A minibinder against a C-type lectin domain from Myripristis murdjan

The target was a C-type lectin domain-containing protein from the fish Myripristis murdjan, possibly a single domain of it. Its site combined helices, strands and loops, with hydrophobic side chains lying among arginines and exposed backbone.

Target sequence: MTDRCQLRLFFLCYNEPLVLVRENKTWEEALASCRALAADHDAEPDAFRNHRYDLASLLSDSDYAYARTQIQSATTDEVWMGLRFLAGGWLWVNGDGVQHDGLPPHPEARRRCGALAKSGDDSWTIRDCSERRNFLCLQRT

Starting binder, 75 residues: PREVEERIDRLLERIRKLIDAGDTESDEFRQAVRELIEAMKQVDLDTVRRLLVRFIDKLPVPFMEQLVRLRGAGQ

A model of the two together, with the target as the first chain:
């Protein structure tokens, strides 16, 4: 069977809630790429603050389970998500509070970005933000 | 609080433009940073983080960390 999901997924990805991007980027580059998806090129010069997508913020076990089904075609074992340590606290890039048990309150500089695992018992990890990985974008509501 | 958040957002955008232009030694830059720190003191730290994350792909993270340290230095 031909994979029509690539063409349909391309059109649906810019209207779909979740988009896996199979490019290897640092966490900041990945975030910028998500924020550029489906950007309105006719928008005001400062419209970059009104982006349609961001790195995925995942709150519930069902969110994690569903997201993991969507990243199985990733070329890296983990993909970037919108979990980041910034200015003394963990945060989701959508602004939600972080409720994850096991996050260190004072992480080392090389353990400040969250990644979603394709497999294994732990669905998420923290990694060095400078590592290059595939990444998961989520449409903002 | 909404007015303060909007002011912080405008100051961050102004500072981003100055950094992109390489204009970090000017009186304009120093004044914008001073005003930003004072505005950041008017909201709680969680709000500051939420506002900063909107610029995390446009402003250097070490600079944002320094802003937060300076916000707290007068405490």
């Amino acid at each position: 069977m031909t994979d029509r999901c690539q063409l349909r997924l391309f059109f649906l990805c810019y209207n779909e809630p979740l988009v896996l991007v199979r490019e290897n980027k640092t966490w900041e580059e990945a975030l910028a790429s998500c924020r550029a998806l489906a950007a309105d090129h006719d928008a005001e010069p400062d419209a970059f603050r009104n982006h349609r997508y961001d790195l995925a913020s995942l709150l519930s076990d069902s969110d994690y389970a569903y997201a993991r089904t969507q990243i199985q075609s990733a070329t890296t074992d983990e993909v970037w998500m919108g979990l980041r340590f910034l200015a003394g606290g963990w945060l989701w890039v959508n602004g939600d509070g972080v409720q994850h048990d096991g996050l260190p309150p004072h992480p080392e500089a090389r353990r400040r970005c969250g990644a979603l695992a394709k497999s294994g018992d732990d669905s998420w990890t923290i990694r060095d933000c400078s590592e290059r990985r595939n990444f998961l974008c989520l449409q903002r509501t | 609080p909404r007015e303060v958040e909007e002011r912080i957002d405008r100051l961050l955008e102004r500072i981003r433009k100055l950094i992109d232009a390489g204009d970090t030694e000017s009186d304009e830059f120093r004044q914008a940073v001073r005003e930003l720190i004072e505005a950041m003191k008017q909201v709680d730290l969680d709000t500051v983080r939420r506002l900063l994350v909107r610029f995390i792909d446009k402003l250097p993270v070490p600079f944002m960390e320094q802003l937060v340290r300076l916000r707290g230095a007068g405490q």

All structures were predicted, and all effects on binding were inferred from those models rather than measured.

The starting binder met the target largely through its third helix and the following loop, with further contacts from its first and fourth helices. Each round made one edit to the reference, meaning the best design so far.

The first round changed Ile56 to Leu in the binder's loop, where isoleucine rested against target Trp27, Leu31, Arg84 and Leu86. The result was a predicted gain, and this design became the reference. Leucine touched only Trp27 and Leu86, while binder Met64 now reached Leu86 too. Moving the branch away from the backbone may have given a better fit to this hydrophobic patch.

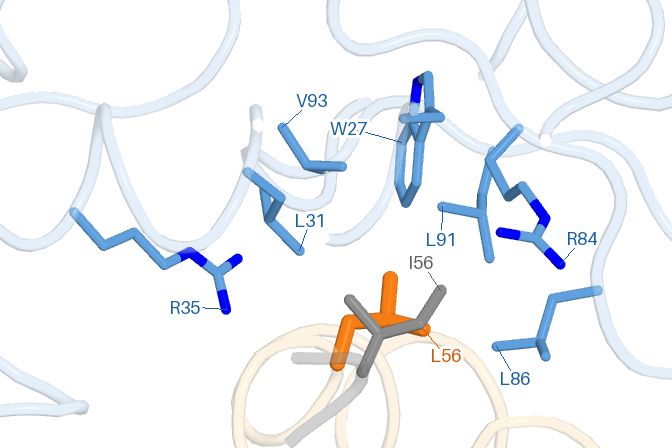
Ile56 to Leu near target Trp27, Leu31, Arg84 and Leu86, with the old side chain gray, the new one orange and target residues blue. Each close-up shows one of several predicted models, with close polar atoms joined by dashes; the text goes by what most predictions agree on, which may be fewer bonds.

Next came Met64 to Leu, in the fourth helix, where methionine lay against target Leu86. Predicted binding held level, and methionine stayed. Leucine made no lasting contact, while binder Val61 met target Glu28. The methionine contact appeared dispensable, or the new one offset its loss.

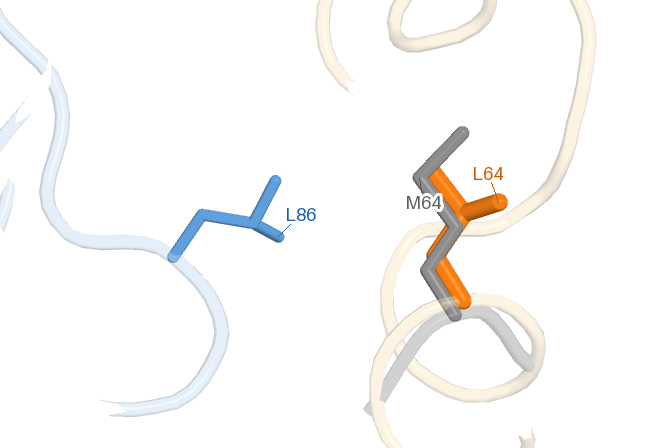
Met64 to Leu beside target Leu86.

Asp20 to Ala removed a charge from the binder's first helix, at a position clear of the target. The prediction hardly moved, and the edit was dropped. Alanine was also out of reach, and the contact of Met64 with target Leu86 lapsed without evident cost.

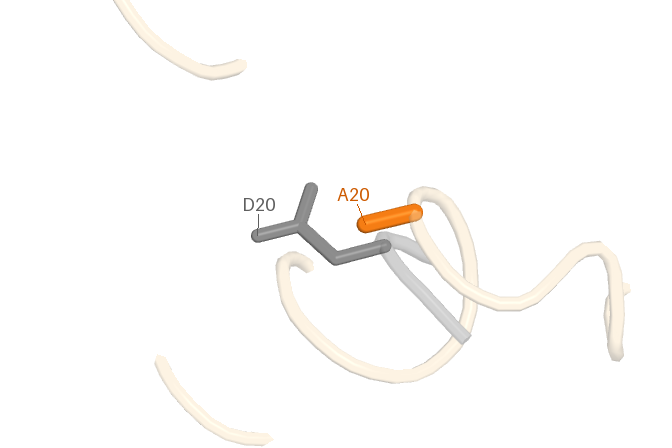
Asp20 to Ala, with no target residue close enough to show.

Asp57 to Phe replaced a loop residue that touched target Leu31 and Ala32 and formed a salt bridge with Arg35. A large predicted loss followed, so aspartate remained. Phenylalanine reached the same residues but could not pair with the arginine's charge, which probably explained much of the loss. Binder Phe55 and Lys58 also parted from target Phe48, and binder Asp9 from target Arg49.

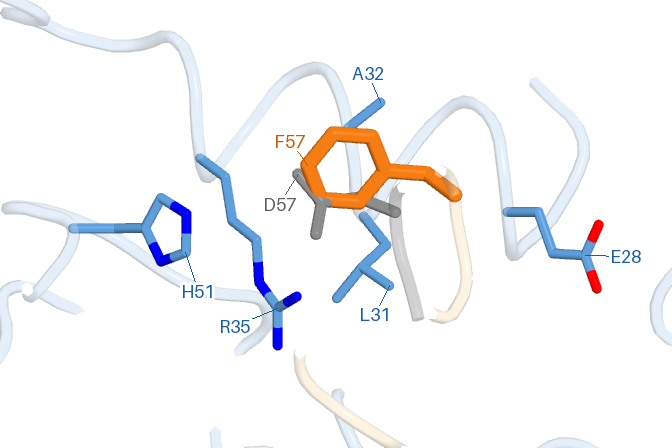
Asp57 to Phe among target Glu28, Leu31, Ala32 and Arg35.

In the third helix, Arg54 to Lys altered a side chain lying against target Arg49, a neighbor of like charge. The design was predicted to bind about as well and was not adopted. Lysine hydrogen-bonded to target Arg35 through its backbone, as arginine had at the start, and binder Asp9 left target Arg49. Since the positive charge remained, the round did not test removing it.

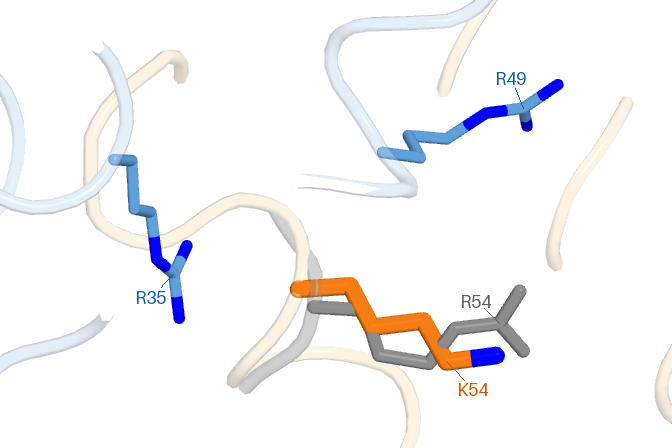
Arg54 to Lys near target Arg35 and Arg49.

Leu45 to Val shortened a third-helix side chain that had no regular contact with the target. This made no appreciable difference to the prediction, and leucine was retained. Valine made no contact either, suggesting that the extra length contributed little.

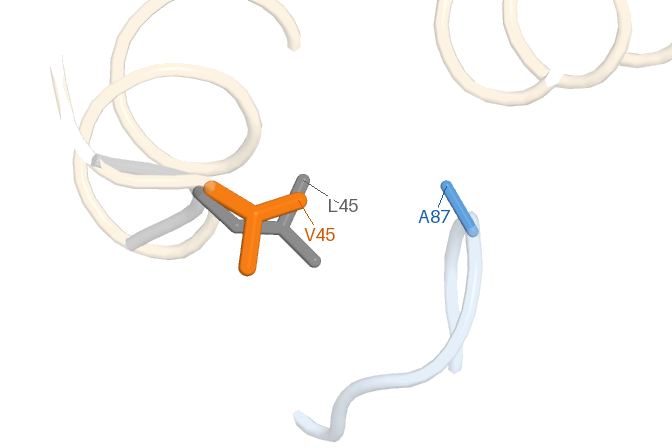
Leu45 to Val near target Ala87.

The same noncontacting position then received a ring, Leu45 to Phe. This variant was predicted to bind worse and was set aside. Phenylalanine did not engage the target, but binder Arg49 lost hydrogen bonds to the backbone of target Leu86 and Gly88, settling against Ala87, and binder Asp9 lost its contact. A position that tolerated a smaller residue may have passed the strain of a bulkier one to its neighbors.

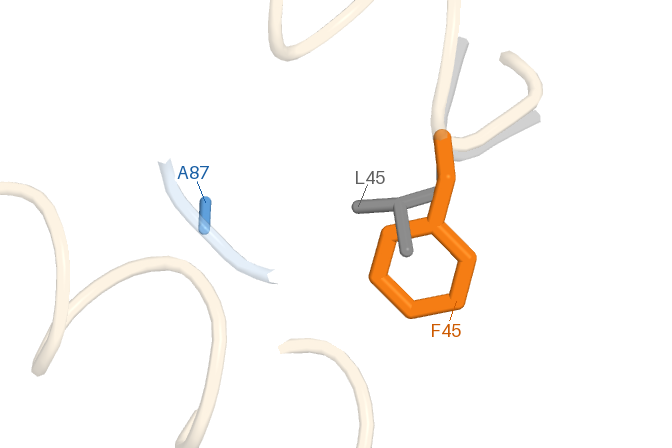
Leu45 to Phe near target Ala87.

Phe55 to Tyr added a hydroxyl to a third-helix ring that leaned on target Phe48. Neither a gain nor a loss was predicted, and the reference stood. Tyrosine preserved the aromatic contact, apparently gaining nothing from its hydroxyl, while Met64 slipped away from target Leu86.

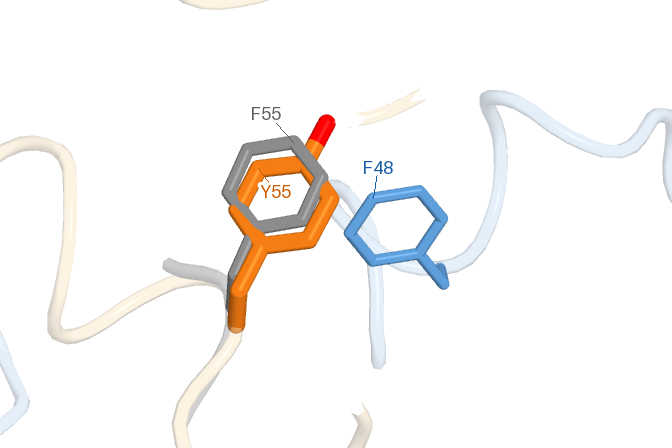
Phe55 to Tyr beside target Phe48.

Val53 to Ala trimmed a third-helix residue that sat against target Leu91 and Val93 and hydrogen-bonded to Arg35 through its backbone. The edit brought a predicted gain and was carried forward. Alanine kept the hydrogen bond and the Leu91 contact, although binder Asp9 left target Arg49 and binder Arg49 lost its bond to Gly88. Alanine favors helices, and its small size may have let this one seat more comfortably against the target's strand.

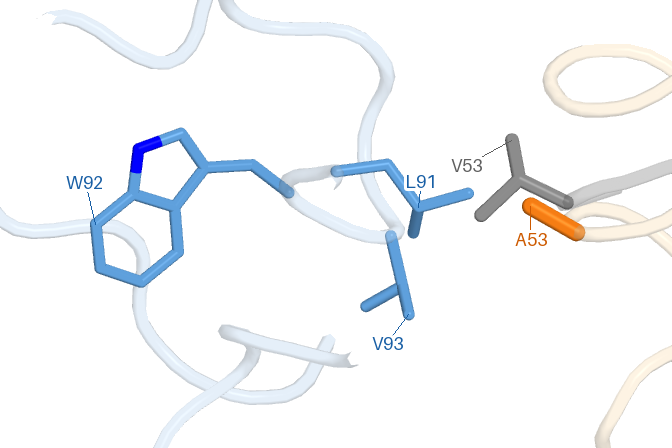
Val53 to Ala facing target Leu91, Trp92 and Val93.

Arg49 to Val replaced the binder's third-helix arginine, which lay along target Ala87 and Gly89 and hydrogen-bonded to the Ala87 backbone. The outcome was a predicted loss, and arginine stayed. Valine only grazed target Leu86, Ala87 and Leu91. It presumably lacked both the reach and the donor groups to engage this loop.

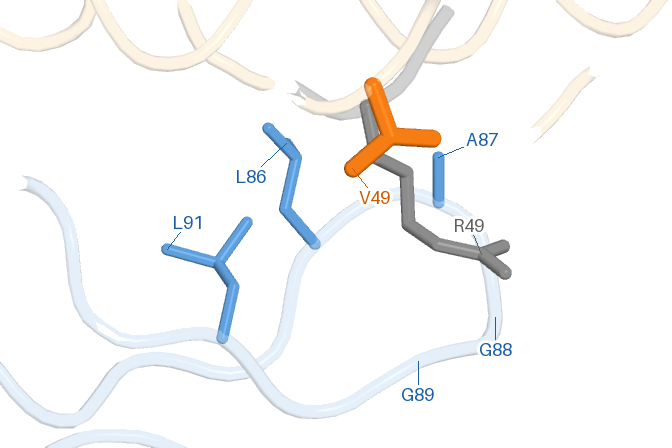
Arg49 to Val beside the target loop from Leu86 to Leu91.

Arg49 to Tyr put an aromatic residue in place of that same loop-binding arginine. The design was predicted to bind far worse and was discarded. Yet tyrosine hydrogen-bonded to the backbone of target Ala87 and Gly89 and touched Leu91, while binder Asp9, Arg50 and Leu52 gained contacts. The contacts did not explain the loss. Taken with valine, the result suggested that the loop preferred arginine's flexible, positively charged side chain.

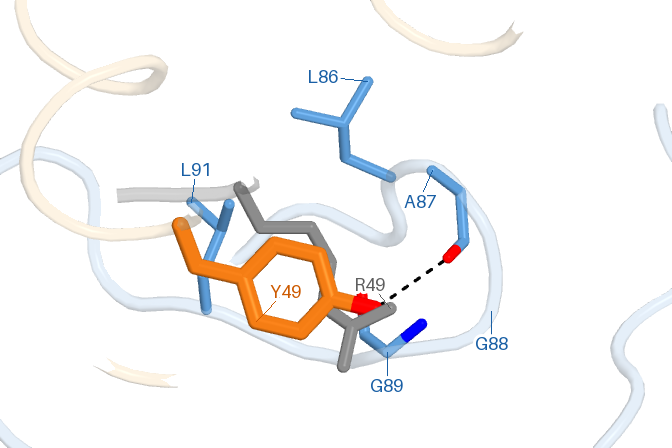
Arg49 to Tyr beside target Ala87, Gly89 and Leu91.

Ala53 to Ile enlarged the binder residue that touched target Leu91 and bonded to Arg35. Predicted binding fell, so alanine was kept. Isoleucine maintained both interactions and reached Val93, while Met64 lost target Leu86. Both isoleucine and valine branch next to the backbone, and both fared worse than alanine, consistent with tight space or a need for a good helix former.

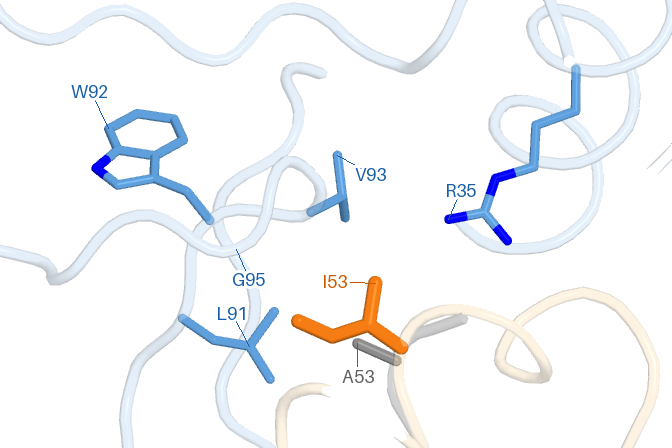
Ala53 to Ile among target Arg35, Leu91, Val93 and Gly95.

Gly72 to Asn added a side chain late in the fourth helix, where glycine did not engage the target. A gain was predicted, making this the new reference. Asparagine made no lasting contact either, and binder Arg54 no longer pressed against target Arg49. Eased repulsion or a less flexible helix end might have helped, but the contacts offered no firm explanation.

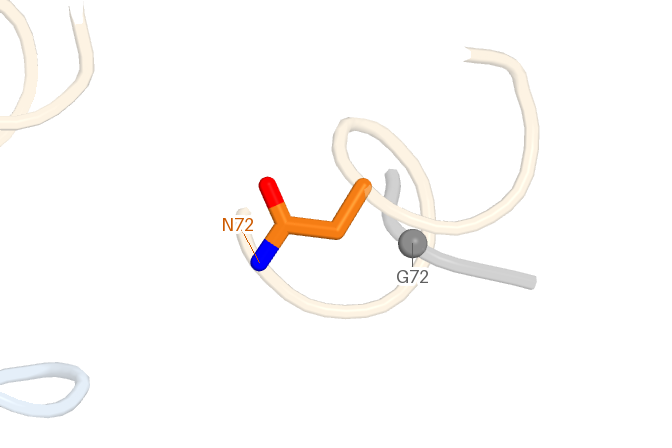
Gly72 to Asn, with no target residue close enough to show.

Arg30 to Lys exchanged basic residues in the second helix, away from the target. Predicted binding was essentially unchanged, and the edit was not kept. Lysine stayed clear of the interface. Binder Arg16 and Lys58 drew near the like charge of target Arg49, with no apparent net penalty.

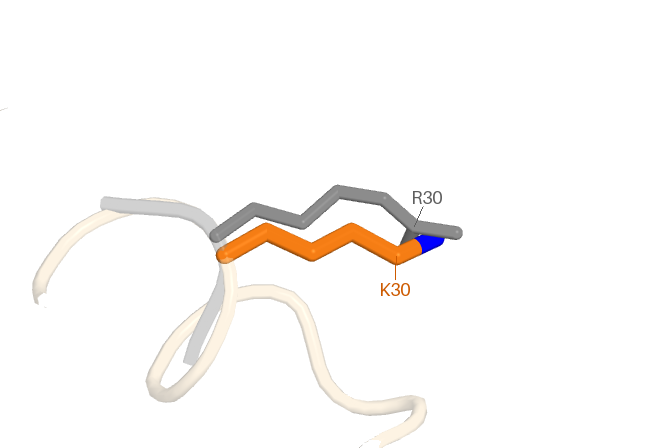
Arg30 to Lys, with no target residue in view.

Leu59 to Ile reshaped a binder loop residue that made no sustained contact. The models rated the two designs alike, and leucine remained. Isoleucine also missed the target, which may be why branching mattered less here than at position 56.

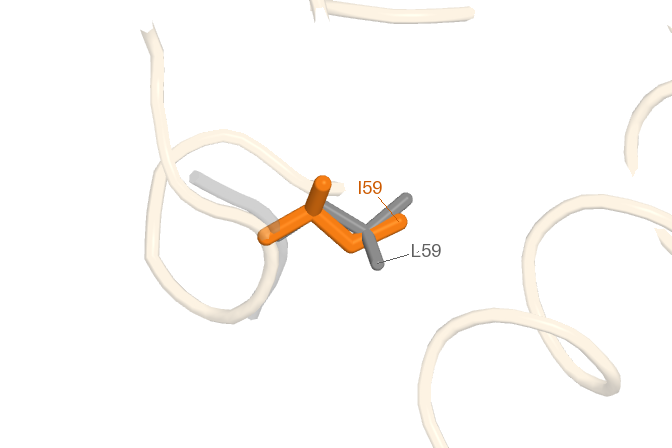
Leu59 to Ile, with no target residue close enough to show.

Leu56 to Gln placed an amide where the binder's leucine met target Trp27 and Leu86. The predicted loss was large, and leucine was retained. Glutamine touched both residues and added a hydrogen bond to target Arg84. Binder Asp9 and Arg54 met target Arg49, while Met64 left Leu86. The new bond probably could not repay the cost of stripping water from a polar group on a hydrophobic patch.

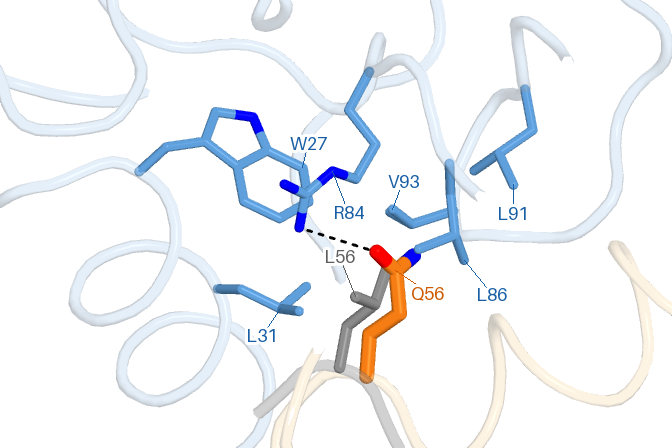
Leu56 to Gln near target Trp27, Arg84 and Leu86.

Asp20 to Ala was then tried on the current reference, where the aspartate still lay off the interface. Once again the prediction was flat and the edit was dropped. Alanine formed no contact, so this charge seemed unimportant in either background.

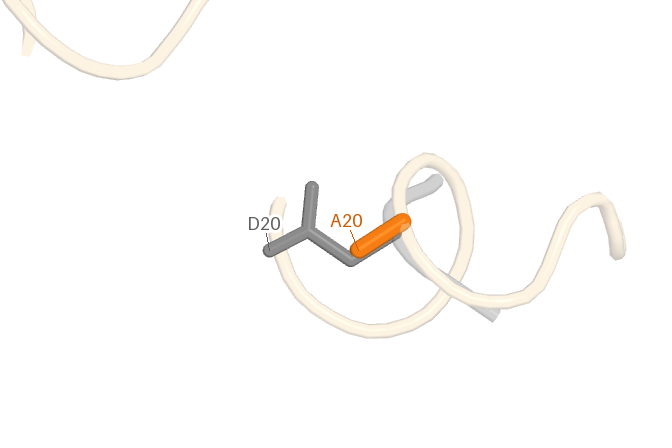
Asp20 to Ala on the later reference, with no target residue in view.

Ile37 to Val shortened a second-helix residue that did not reach the target. The design was predicted to bind much as before, and the reference stood. Valine was likewise out of contact, and the fold apparently tolerated the missing carbon.

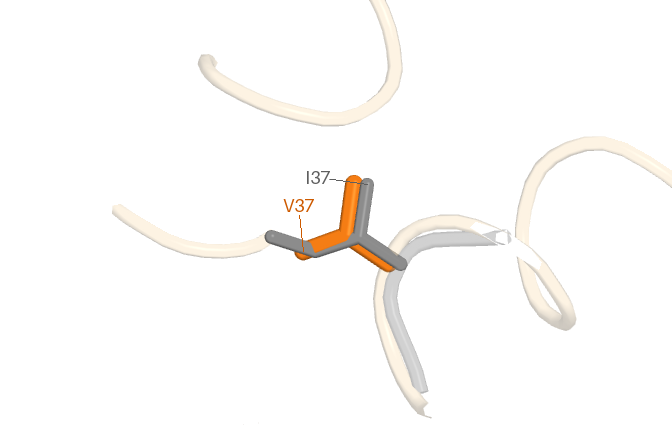
Ile37 to Val, with no target residue close enough to show.

Val33 to Thr introduced a hydroxyl at another noncontacting position in the second helix. No meaningful change was predicted, so valine stayed. Threonine, similar in shape, also made no contact and seemed to leave the interface undisturbed.

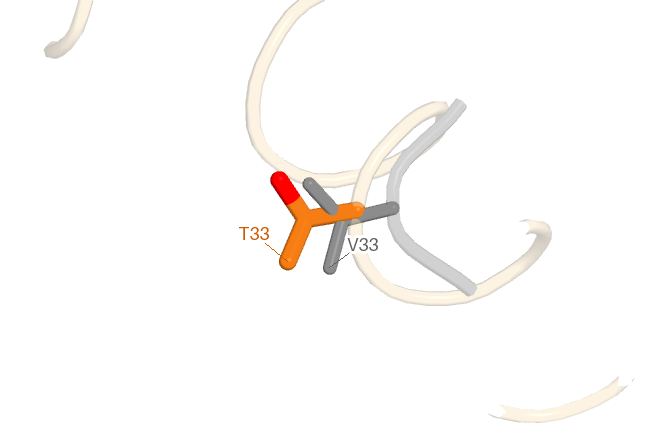
Val33 to Thr, with no target residue in view.

The best design carried Ile56 to Leu, Val53 to Ala and Gly72 to Asn. It was predicted to bind far better than the starting binder, and its interface was modelled with confidence.

Final binder: PREVEERIDRLLERIRKLIDAGDTESDEFRQAVRELIEAMKQVDLDTVRRLLARFLDKLPVPFMEQLVRLRNAGQ

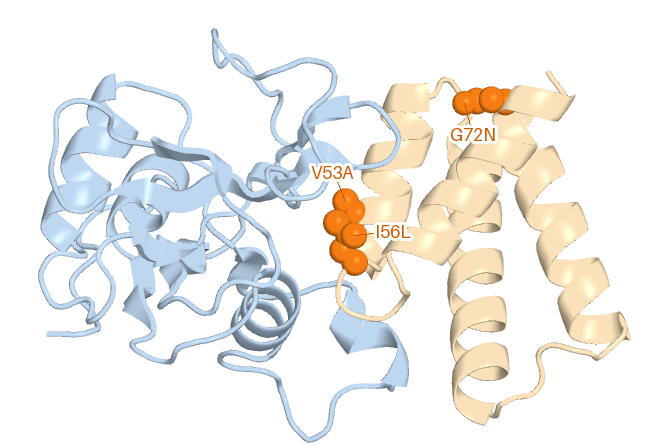
The final complex, with the target pale blue, the binder pale orange and the side chains that differ from the start as orange spheres.

For this target, the predictions favored leucine at binder position 56 against target Trp27 and Leu86, and aspartate at 57 paired with target Arg35. They favored arginine at 49, which in the final model hydrogen-bonded to the target backbone from Leu86 to Gly88. At 53 they preferred a small residue, and alanine sufficed to touch target Leu91 and Val93 while the backbone of binder residues 53 and 54 bonded to Arg35. Around this core, binder Lys58 met target Phe48, Met64 met Leu86, and Glu65 and Val68 met Ala87, though only position 64 was varied. Asparagine was preferred to glycine at 72 for uncertain reasons.

The predictions argued against a polar amide at 56, an aromatic ring in place of the charge at 57, valine or tyrosine at 49, branched bulk at 53 and phenylalanine at 45. Throughout, they favored a suitable size and chemistry at each position over simply adding contacts.